# Reading a nanobody interface on a CopG-family ribbon-helix-helix protein

Target, a ribbon-helix-helix protein of the CopG family from Pseudomonadota: MHFVAVIDKEPGSAFGIRFPEAPGCFSAADSFEDILPNAVEALALYFEDGEEAEPRGLEAVREEVAQDVAAGAFLMLVPHVPERRRTVRVNLSLDKGLLDTLDEAARMRGMTRSAFVARAAAREIRDPAG

Starting nanobody, numbered sequentially along the chain: QVQLQESGGGLVQTGGSLRLSCKASGRTSSIYYTAWSRQAPGKQREFVASINRDGTRTYYSGSVKGRFTVSRDNAKETVYLQMNDLKPEDSAVYYCAASLRRHFAATRRGADYWGRGTQVTVSS

Predicted starting complex, target first:
Amino acid sequence: MHFVAVIDKEPGSAFGIRFPEAPGCFSAADSFEDILPNAVEALALYFEDGEEAEPRGLEAVREEVAQDVAAGAFLMLVPHVPERRRTVRVNLSLDKGLLDTLDEAARMRGMTRSAFVARAAAREIRDPAG
Amino acid sequence: QVQLQESGGGLVQTGGSLRLSCKASGRTSSIYYTAWSRQAPGKQREFVASINRDGTRTYYSGSVKGRFTVSRDNAKETVYLQMNDLKPEDSAVYYCAASLRRHFAATRRGADYWGRGTQVTVSS
């Protein structure tokens, strides 16, 4: 899963790191090589307590922050590695049309098939009325 | 160790204003981010605004941008949240949080210290 970071820097200051897709998640870096590690750690903290956020995609975020980019900010795709869990291999039989639609939806969100299915199942289990 | 104390909450009519204060004590020079979050009954805690140590970077949630302003007074070790044009949906307990690292996340574990909160109630 990847989120878009917006990176900015004023002369003489640290890089600022923010996530339009994950409001309330920030980081900073003193050097360019520290941007990605610090961004990854900040996202891990954001999701640690079960916060929910979904990627909107690079094009959508780029349009949203076009003024920042015009002012010199740049964008970076930052991976989020979920907490390690015990997984088991399973086989499922699904309607072909549903599977194709599911795979497309997963791809649009930057998710594997398995990740999409697990998330959808967890929501259905927790959502008695929406 | 850092202690955070919020103040300035209260009851206000729709369209009104309040200013919240978050006073820090203890090892306050270690604080890199100070942030405001809020939680209404039955809802998840949500990010409101944040400010870095030197005040050069501020961040706002979309729901408050343009209405709320975060600022700091380092001589008083205090961060302020000026809330204008208040709406009933702004009613919540407002929490101050501090991070000693260059990272902040608006989750319980995403900040190093949390205050006890101050109630803001906006009446119709």

Every structure, contact and binding effect described here is computed, not measured in a lab.

## CDR3 against the helix and the loop after it

The first candidate carries three CDR3 substitutions: H103R, A105H and R109Y. In the parent (the best design so far, here the starting one), H103 hydrogen-bonds to the target's S27 and E41 and packs against N38, E41 and A42. A105 sits on L45 and Y46. R109 forms salt bridges with E48 and D49, and its backbone hydrogen-bonds to D49. Predicted binding is strongly reduced, so the parent stays. The model finds no placement it trusts, which leaves no new contacts to read. One inference is that histidine is too bulky for the small space alanine fills at 105, but the three changes are not separated.

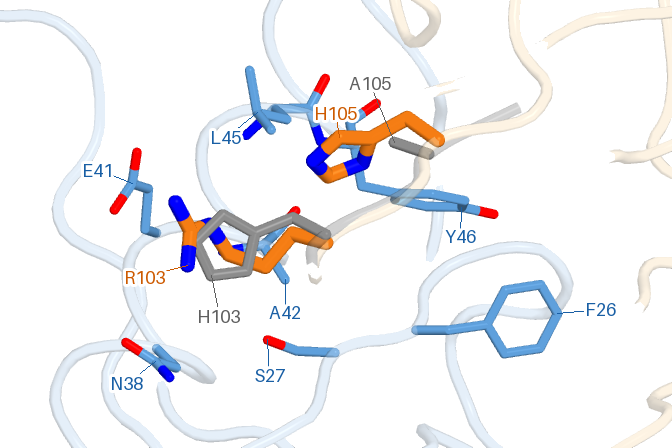
Close-up of H103R and A105H laid onto the parent's pose, near target residues S27, E41, L45 and Y46, with the old side chains gray, the new ones orange and the target blue. Dashes in these pictures mark polar contacts in a single prediction; a bond that most other predictions lack is treated as absent in the text.

The next candidate pairs R101D with R102L. R101 has no lasting contact with the target, while R102 makes a salt bridge with D30 and a backbone-to-backbone hydrogen bond with A28. Predicted binding is reduced, and the parent is kept. D101 now forms a salt bridge with the target's R123, and L102 rests on A28, but both earlier R102 interactions are gone, as is R57's packing on G16. The new charge pair probably does not make up for those losses, though which substitution matters more is unclear.

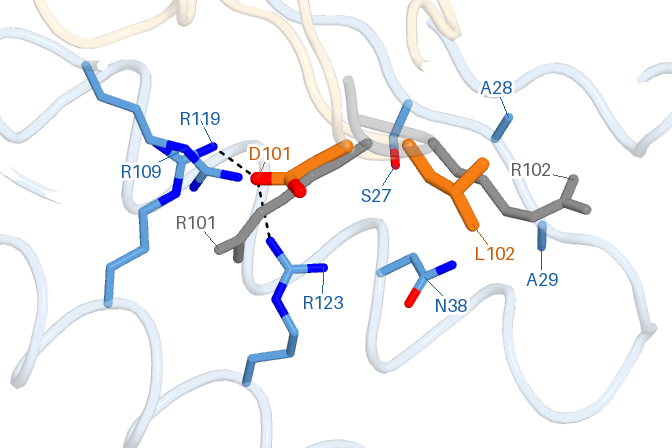
Close-up of R101D and R102L, with target residues A28 and R123 among those drawn and the old binder laid onto the new pose.

Another candidate combines A106R, R109I and G110D. A106 shares a backbone-to-backbone hydrogen bond with the target's G24, R109 has the acidic contacts already described, and G110 only grazes L45. Here predicted binding is strongly reduced, and the parent remains in place. Again the model commits to no pose. A likely contributor is charge: aspartate at 110 adds a negative group close to a target surface that already holds E48 and D49. The trio does not isolate that effect.

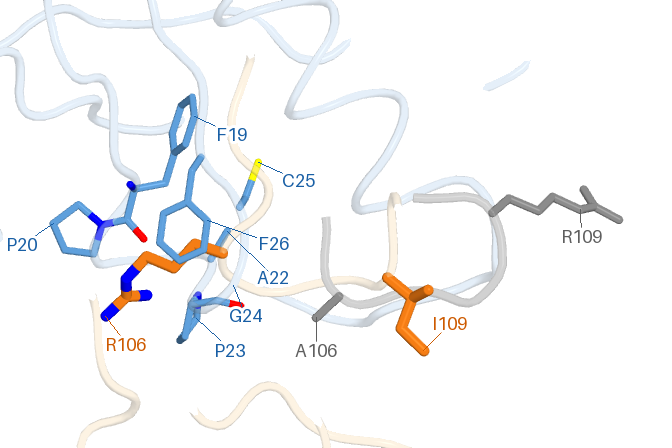
Close-up of A106R and R109I laid onto the parent's pose, near target residues P23, G24 and F26.

## CDR1 and CDR3 around F26

This candidate brings together Y33W in CDR1 with H103N and R109S in CDR3. Y33 packs on F26 and hydrogen-bonds to the backbone of S27; H103 and R109 have the contacts given above. Predicted binding is improved, and this design becomes the new parent. W33 keeps the F26 packing but loses the S27 bond. N103 still hydrogen-bonds to S27 and E41, with packing now only on A42. S109 gives up the salt bridges, yet it hydrogen-bonds to D49 through both side chain and backbone. Elsewhere, Y59 gains a hydrogen bond to D8 and R102 loses its backbone bond with A28. Tryptophan's larger aromatic surface plausibly suits F26, but the gain belongs to the set.

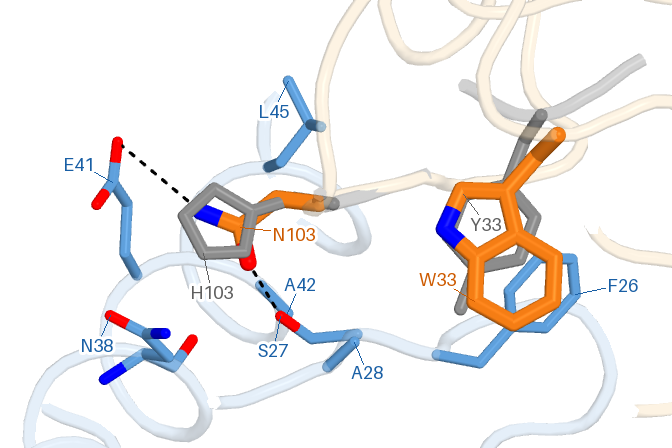
Close-up of Y33W and H103N beside target residues F26, S27, E41 and A42.

Next come A106V and S109Q. In the parent, A106 keeps its backbone pairing with G24, and S109 holds D49 as just described. Predicted binding is essentially unchanged, so the parent stays. V106 retains the backbone bond and adds packing on G24; Q109 retains both kinds of hydrogen bond and adds packing on D49. The likely reading is that both side chains preserve the main interactions, and the extra packing brings no visible benefit.

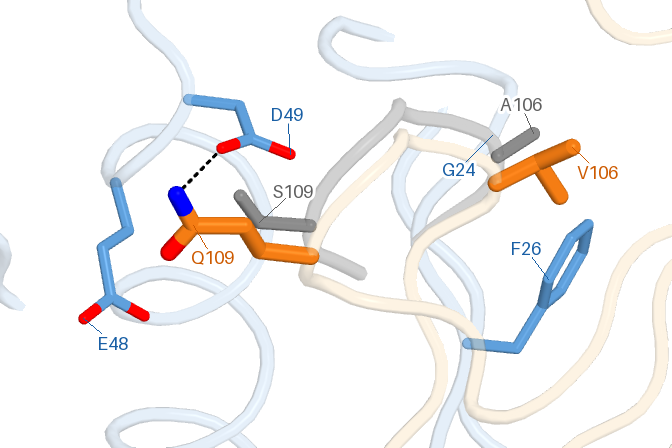
Close-up of A106V and S109Q beside target residues G24, E48 and D49.

A105P is tested alone. A105 is the small residue that packs on L45 and Y46 of the target's helix. The result is strongly reduced predicted binding, and the parent is retained. No trusted pose emerges. Proline restricts the backbone and cannot offer a backbone N–H, so it may disturb the loop on either side, where F104 and A106 both pair with the target through their backbones.

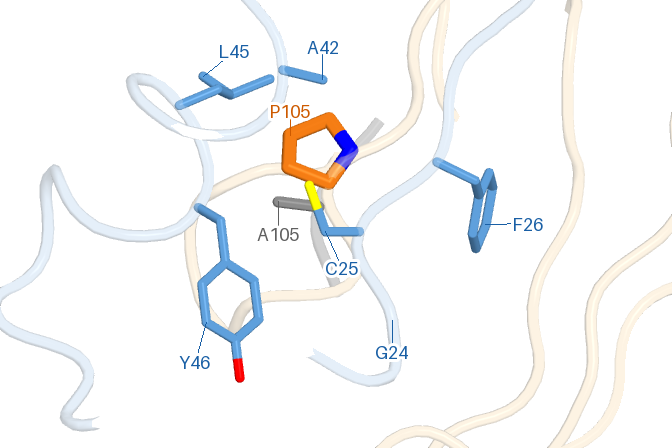
Close-up of A105P laid onto the parent's pose, near target residues L45 and Y46.

A further candidate has W33N, N103T and S109Y. The parent's W33 packs on F26, N103 hydrogen-bonds to S27 and E41, and S109 hydrogen-bonds to D49. Predicted binding is reduced, and the candidate is not carried forward. N33 has no lasting contact. T103 keeps both hydrogen bonds and packs more widely, on S27, E41, A42 and L45, while Y109 packs on D49 without the hydrogen bonds. Because position 103 looks well satisfied, the loss more likely comes from 33, 109 or both; small, polar asparagine is a poor stand-in for an aromatic ring at F26.

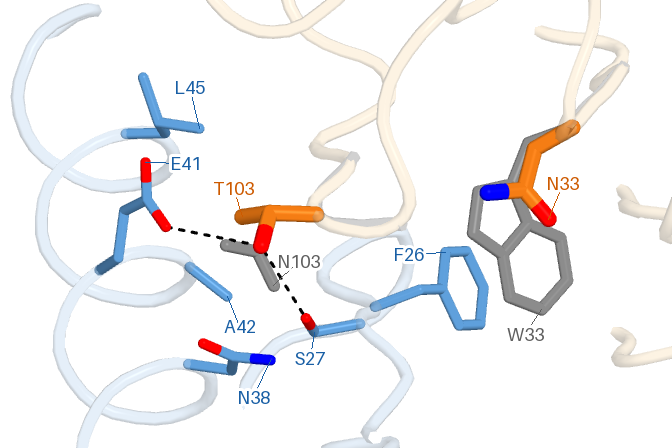
Close-up of W33N and N103T, with target residues F26, S27, E41 and A42 among those drawn and the old binder laid onto the new pose.

F104V is a single substitution in the middle of CDR3. F104 packs on the target's F26 and also pairs with it backbone to backbone. Predicted binding is strongly reduced, leaving the parent as it was. V104 merely grazes F26 and S27, and the backbone pairing is lost. Nearby contacts shift too: Y59 loses its bond to D8 and A105 its packing on Y46, while N103 trades A42 for N38. Valine is smaller and not aromatic, so it probably covers too little of F26.

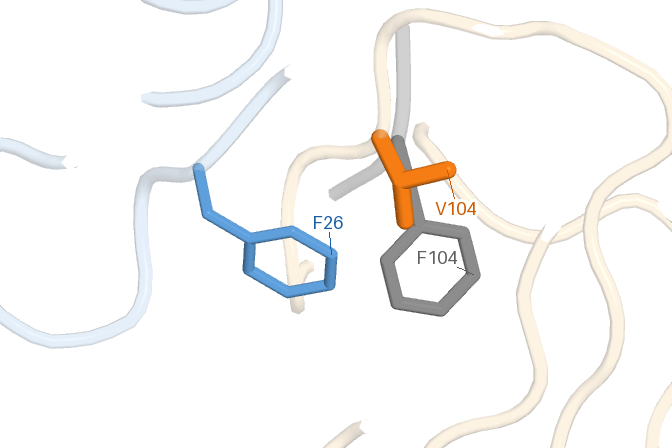
Close-up of F104V beside target residue F26, with the old binder laid onto the new pose.

Back in CDR1, Y32T replaces a tyrosine that packs on A28. Predicted binding is about the same, and the parent is kept. T32 has no lasting contact with the target. R102 also loses its salt bridge with D30, while R101 picks up packing on L45. The A28 contact therefore appears dispensable in the prediction, and even losing the D30 salt bridge brings no clear penalty here.

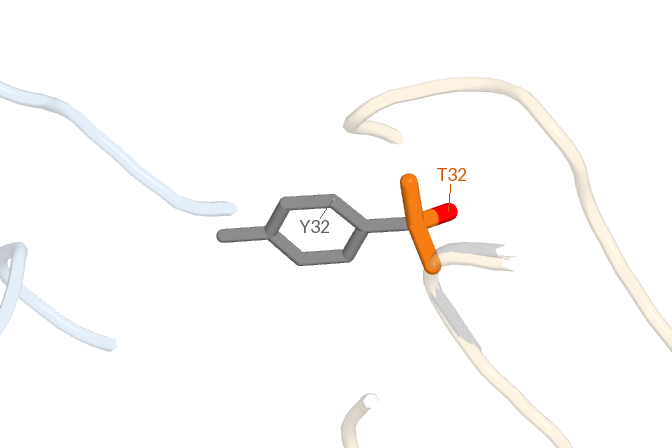
Close-up of Y32T, with no target residue close enough to be drawn.

F104L puts a different aliphatic residue at the same central position, where the parent's phenylalanine has both its packing and its backbone pairing with F26. Predicted binding is reduced, so phenylalanine stays. L104 keeps the backbone bond but not the steady packing. Since that bond survives, the aromatic side chain itself seems to matter.

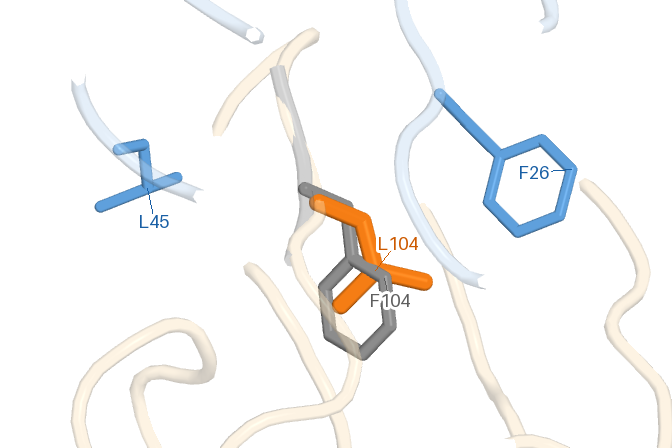
Close-up of F104L beside target residues F26 and L45, with the old binder laid onto the new pose.

Two alanines change together in A35G and A105G. A35, in CDR1, only brushes F26; A105 packs on L45 and Y46. Predicted binding is strongly reduced, and the parent survives. The model reaches no dependable pose. Glycine removes a methyl group and loosens the backbone, which may cost both contact and loop order, though the pair does not show which position is responsible.

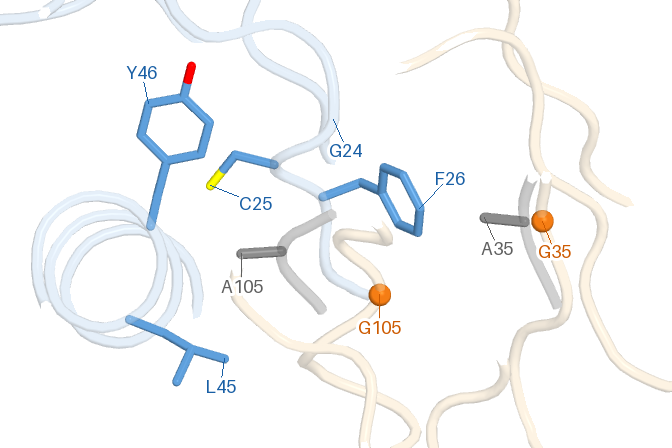
Close-up of A35G and A105G laid onto the parent's pose, near target residues F26, L45 and Y46.

T107P arrives with S109Y. T107 packs on E51, and S109 hydrogen-bonds to D49. With both changed, predicted binding is strongly reduced, and the parent is unchanged. There is no reliable pose to interpret. Proline's restricted backbone may not suit this stretch of loop, but tyrosine at 109 is an equally open suspect.

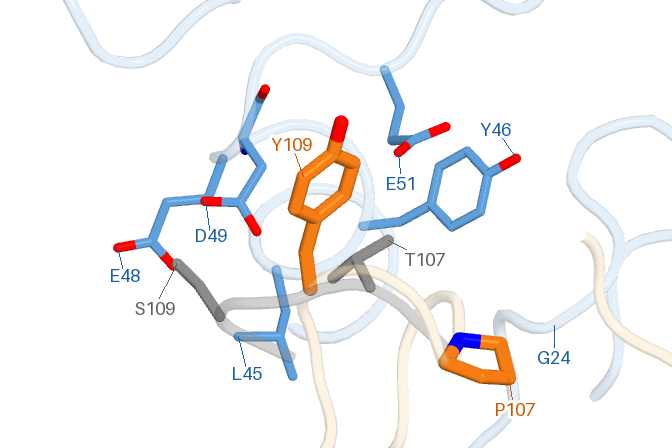
Close-up of T107P and S109Y laid onto the parent's pose, near target residues D49 and E51.

## CDR2 beside D8 to G16, and CDR3 at G24

R57K exchanges one positively charged CDR2 residue for another. R57 forms a salt bridge with D8, hydrogen-bonds to S13 and to the backbones of D8 and A14, and packs on D8 and G16. Predicted binding is improved, making this the new parent. K57 keeps all of these except the packing on D8, and neighboring T56 now packs on S13. Lysine's retained charge suits D8, but contacts this similar do not really explain the gain.

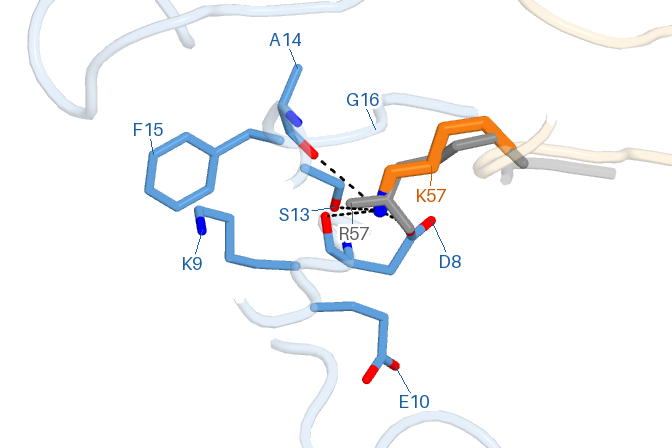
Close-up of R57K beside target residues D8, S13, A14 and G16.

K57L and A106L are then combined. K57 has the polar network just described, and A106 pairs with the backbone of G24. Predicted binding is unchanged within the doubt of the comparison, and the parent stays. L57 keeps only the packing on G16; L106 keeps its backbone bond and adds packing on G24. Either the lost polar contacts count for little in the prediction, or leucine at 106 offsets them.

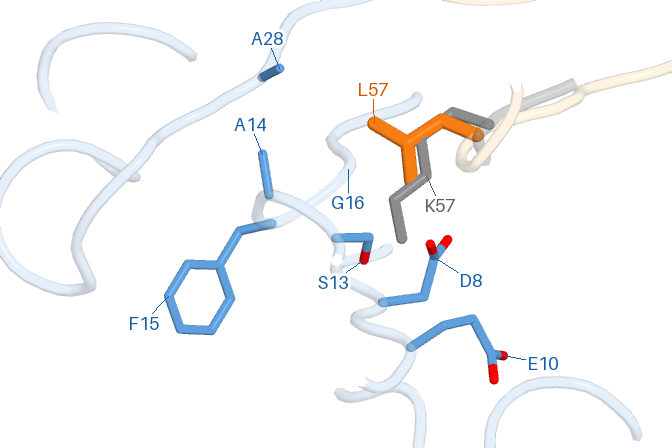
Close-up of K57L beside target residues D8, S13, A14 and G16.

K57L by itself removes the same polar network from the same parent. Once more predicted binding is about the same, with no change of parent. L57 packs on G16 only, while Y59 gains a hydrogen bond to the backbone of I17 and the backbone of R102 gains one to S27. These additions may compensate. In any case, the charge at 57 does not look essential.

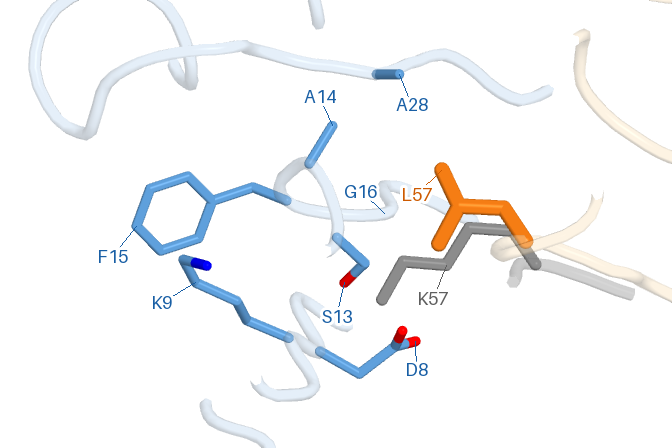
Close-up of K57L made alone, beside target residues D8, S13, A14 and G16.

S30D joins K57L and A106L in the next candidate. S30 has no lasting contact with the target; the other two residues are as before. Predicted binding is unchanged, and the parent holds. D30 of the binder also makes no lasting contact, which fits its lack of visible effect, and L57 and L106 behave as they did in the earlier pair.

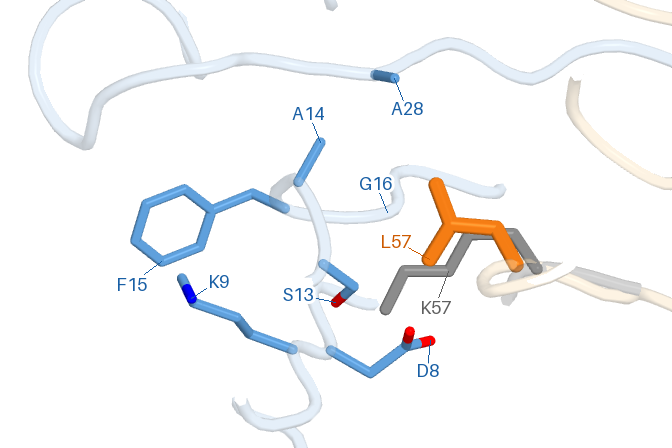
Close-up of K57L in the candidate that also carries S30D and A106L, beside target residues D8, S13, A14 and G16.

T58I is paired with A106L, with K57 left in place. T58 has no lasting contact, and A106 has its backbone bond to G24. Predicted binding is improved, and this design becomes the parent. I58 still touches nothing steadily, while L106 adds packing on G24 to the backbone bond. That packing may help, but it brought no clear gain beside L57, and the contacts do not show what isoleucine contributes.

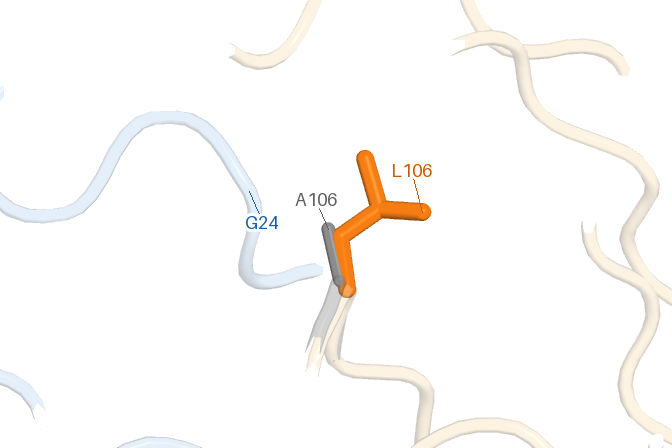
Close-up of A106L beside target residue G24.

## The end of CDR3

The candidate here has R108Q and G110Y. R108 hydrogen-bonds to D49 through its backbone, and G110 lightly touches L45 and D49. Predicted binding is strongly reduced, and the parent is kept. Q108 only skims D49 and E51. Y110 packs on the target's R119 and R123 and hydrogen-bonds to R123, but the binder's R101 now lies close to R123, also positively charged, and Y59 loses its packing on D8. Repulsion between the two arginines may contribute, alongside the lost backbone bond.

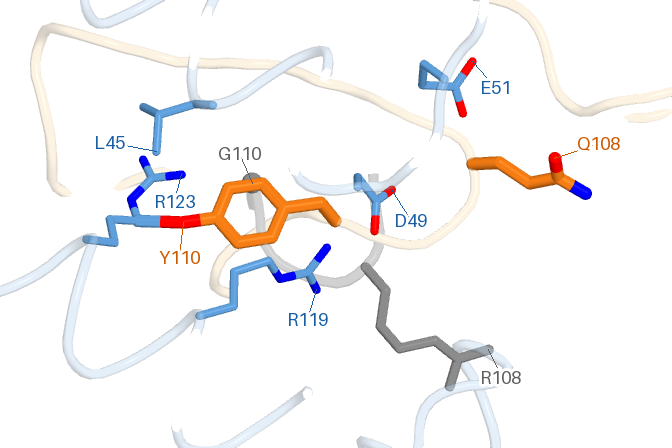
Close-up of R108Q and G110Y, with target residues D49, E51, R119 and R123 among those drawn and the old binder laid onto the new pose.

The best design overall carries Y33W, R57K, T58I, H103N, A106L and R109S, and its predicted binding is strongly improved over the starting nanobody: QVQLQESGGGLVQTGGSLRLSCKASGRTSSIYWTAWSRQAPGKQREFVASINRDGTKIYYSGSVKGRFTVSRDNAKETVYLQMNDLKPEDSAVYYCAASLRRNFALTRSGADYWGRGTQVTVSS

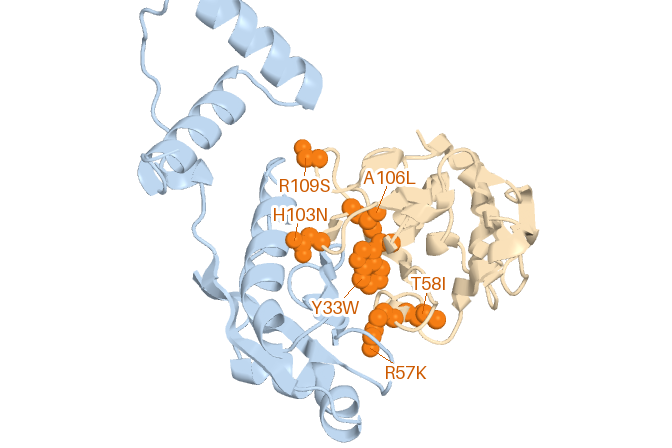
The whole final complex, with the target pale blue, the binder pale orange and the side chains that differ from the start shown as orange spheres.

## What this target wants from a binder

The predictions most clearly favor an aromatic side chain at 104, facing the target's F26: valine and leucine each do worse there on their own. An aromatic residue at 33 also looks favorable against F26, with tryptophan in the best design, although no substitution there was tested alone.

Alanine at 105 suits the surface of L45 and Y46. Proline alone is strongly unfavorable, and histidine and glycine appear only in combinations that also fail. At 103, a small polar residue that reaches S27 and E41 fits well; asparagine is in the best design, and threonine keeps the same bonds.

Near D49, serine at 109 works and glutamine looks tolerated, so a positive charge is not required. Tyrosine and isoleucine there occur only in weaker combinations. Position 106 accepts small or aliphatic side chains beside G24 while its backbone bond is kept.

Position 57 is forgiving: lysine is favored over arginine, yet leucine does about as well as lysine. Position 32 also tolerates change, and the role of 58 remains unresolved. The main things to avoid are losing aromatic cover over F26 and putting proline at 105. More tentatively, the predictions also advise against disturbing the backbone contacts of CDR3 or adding negative charge near E48 and D49.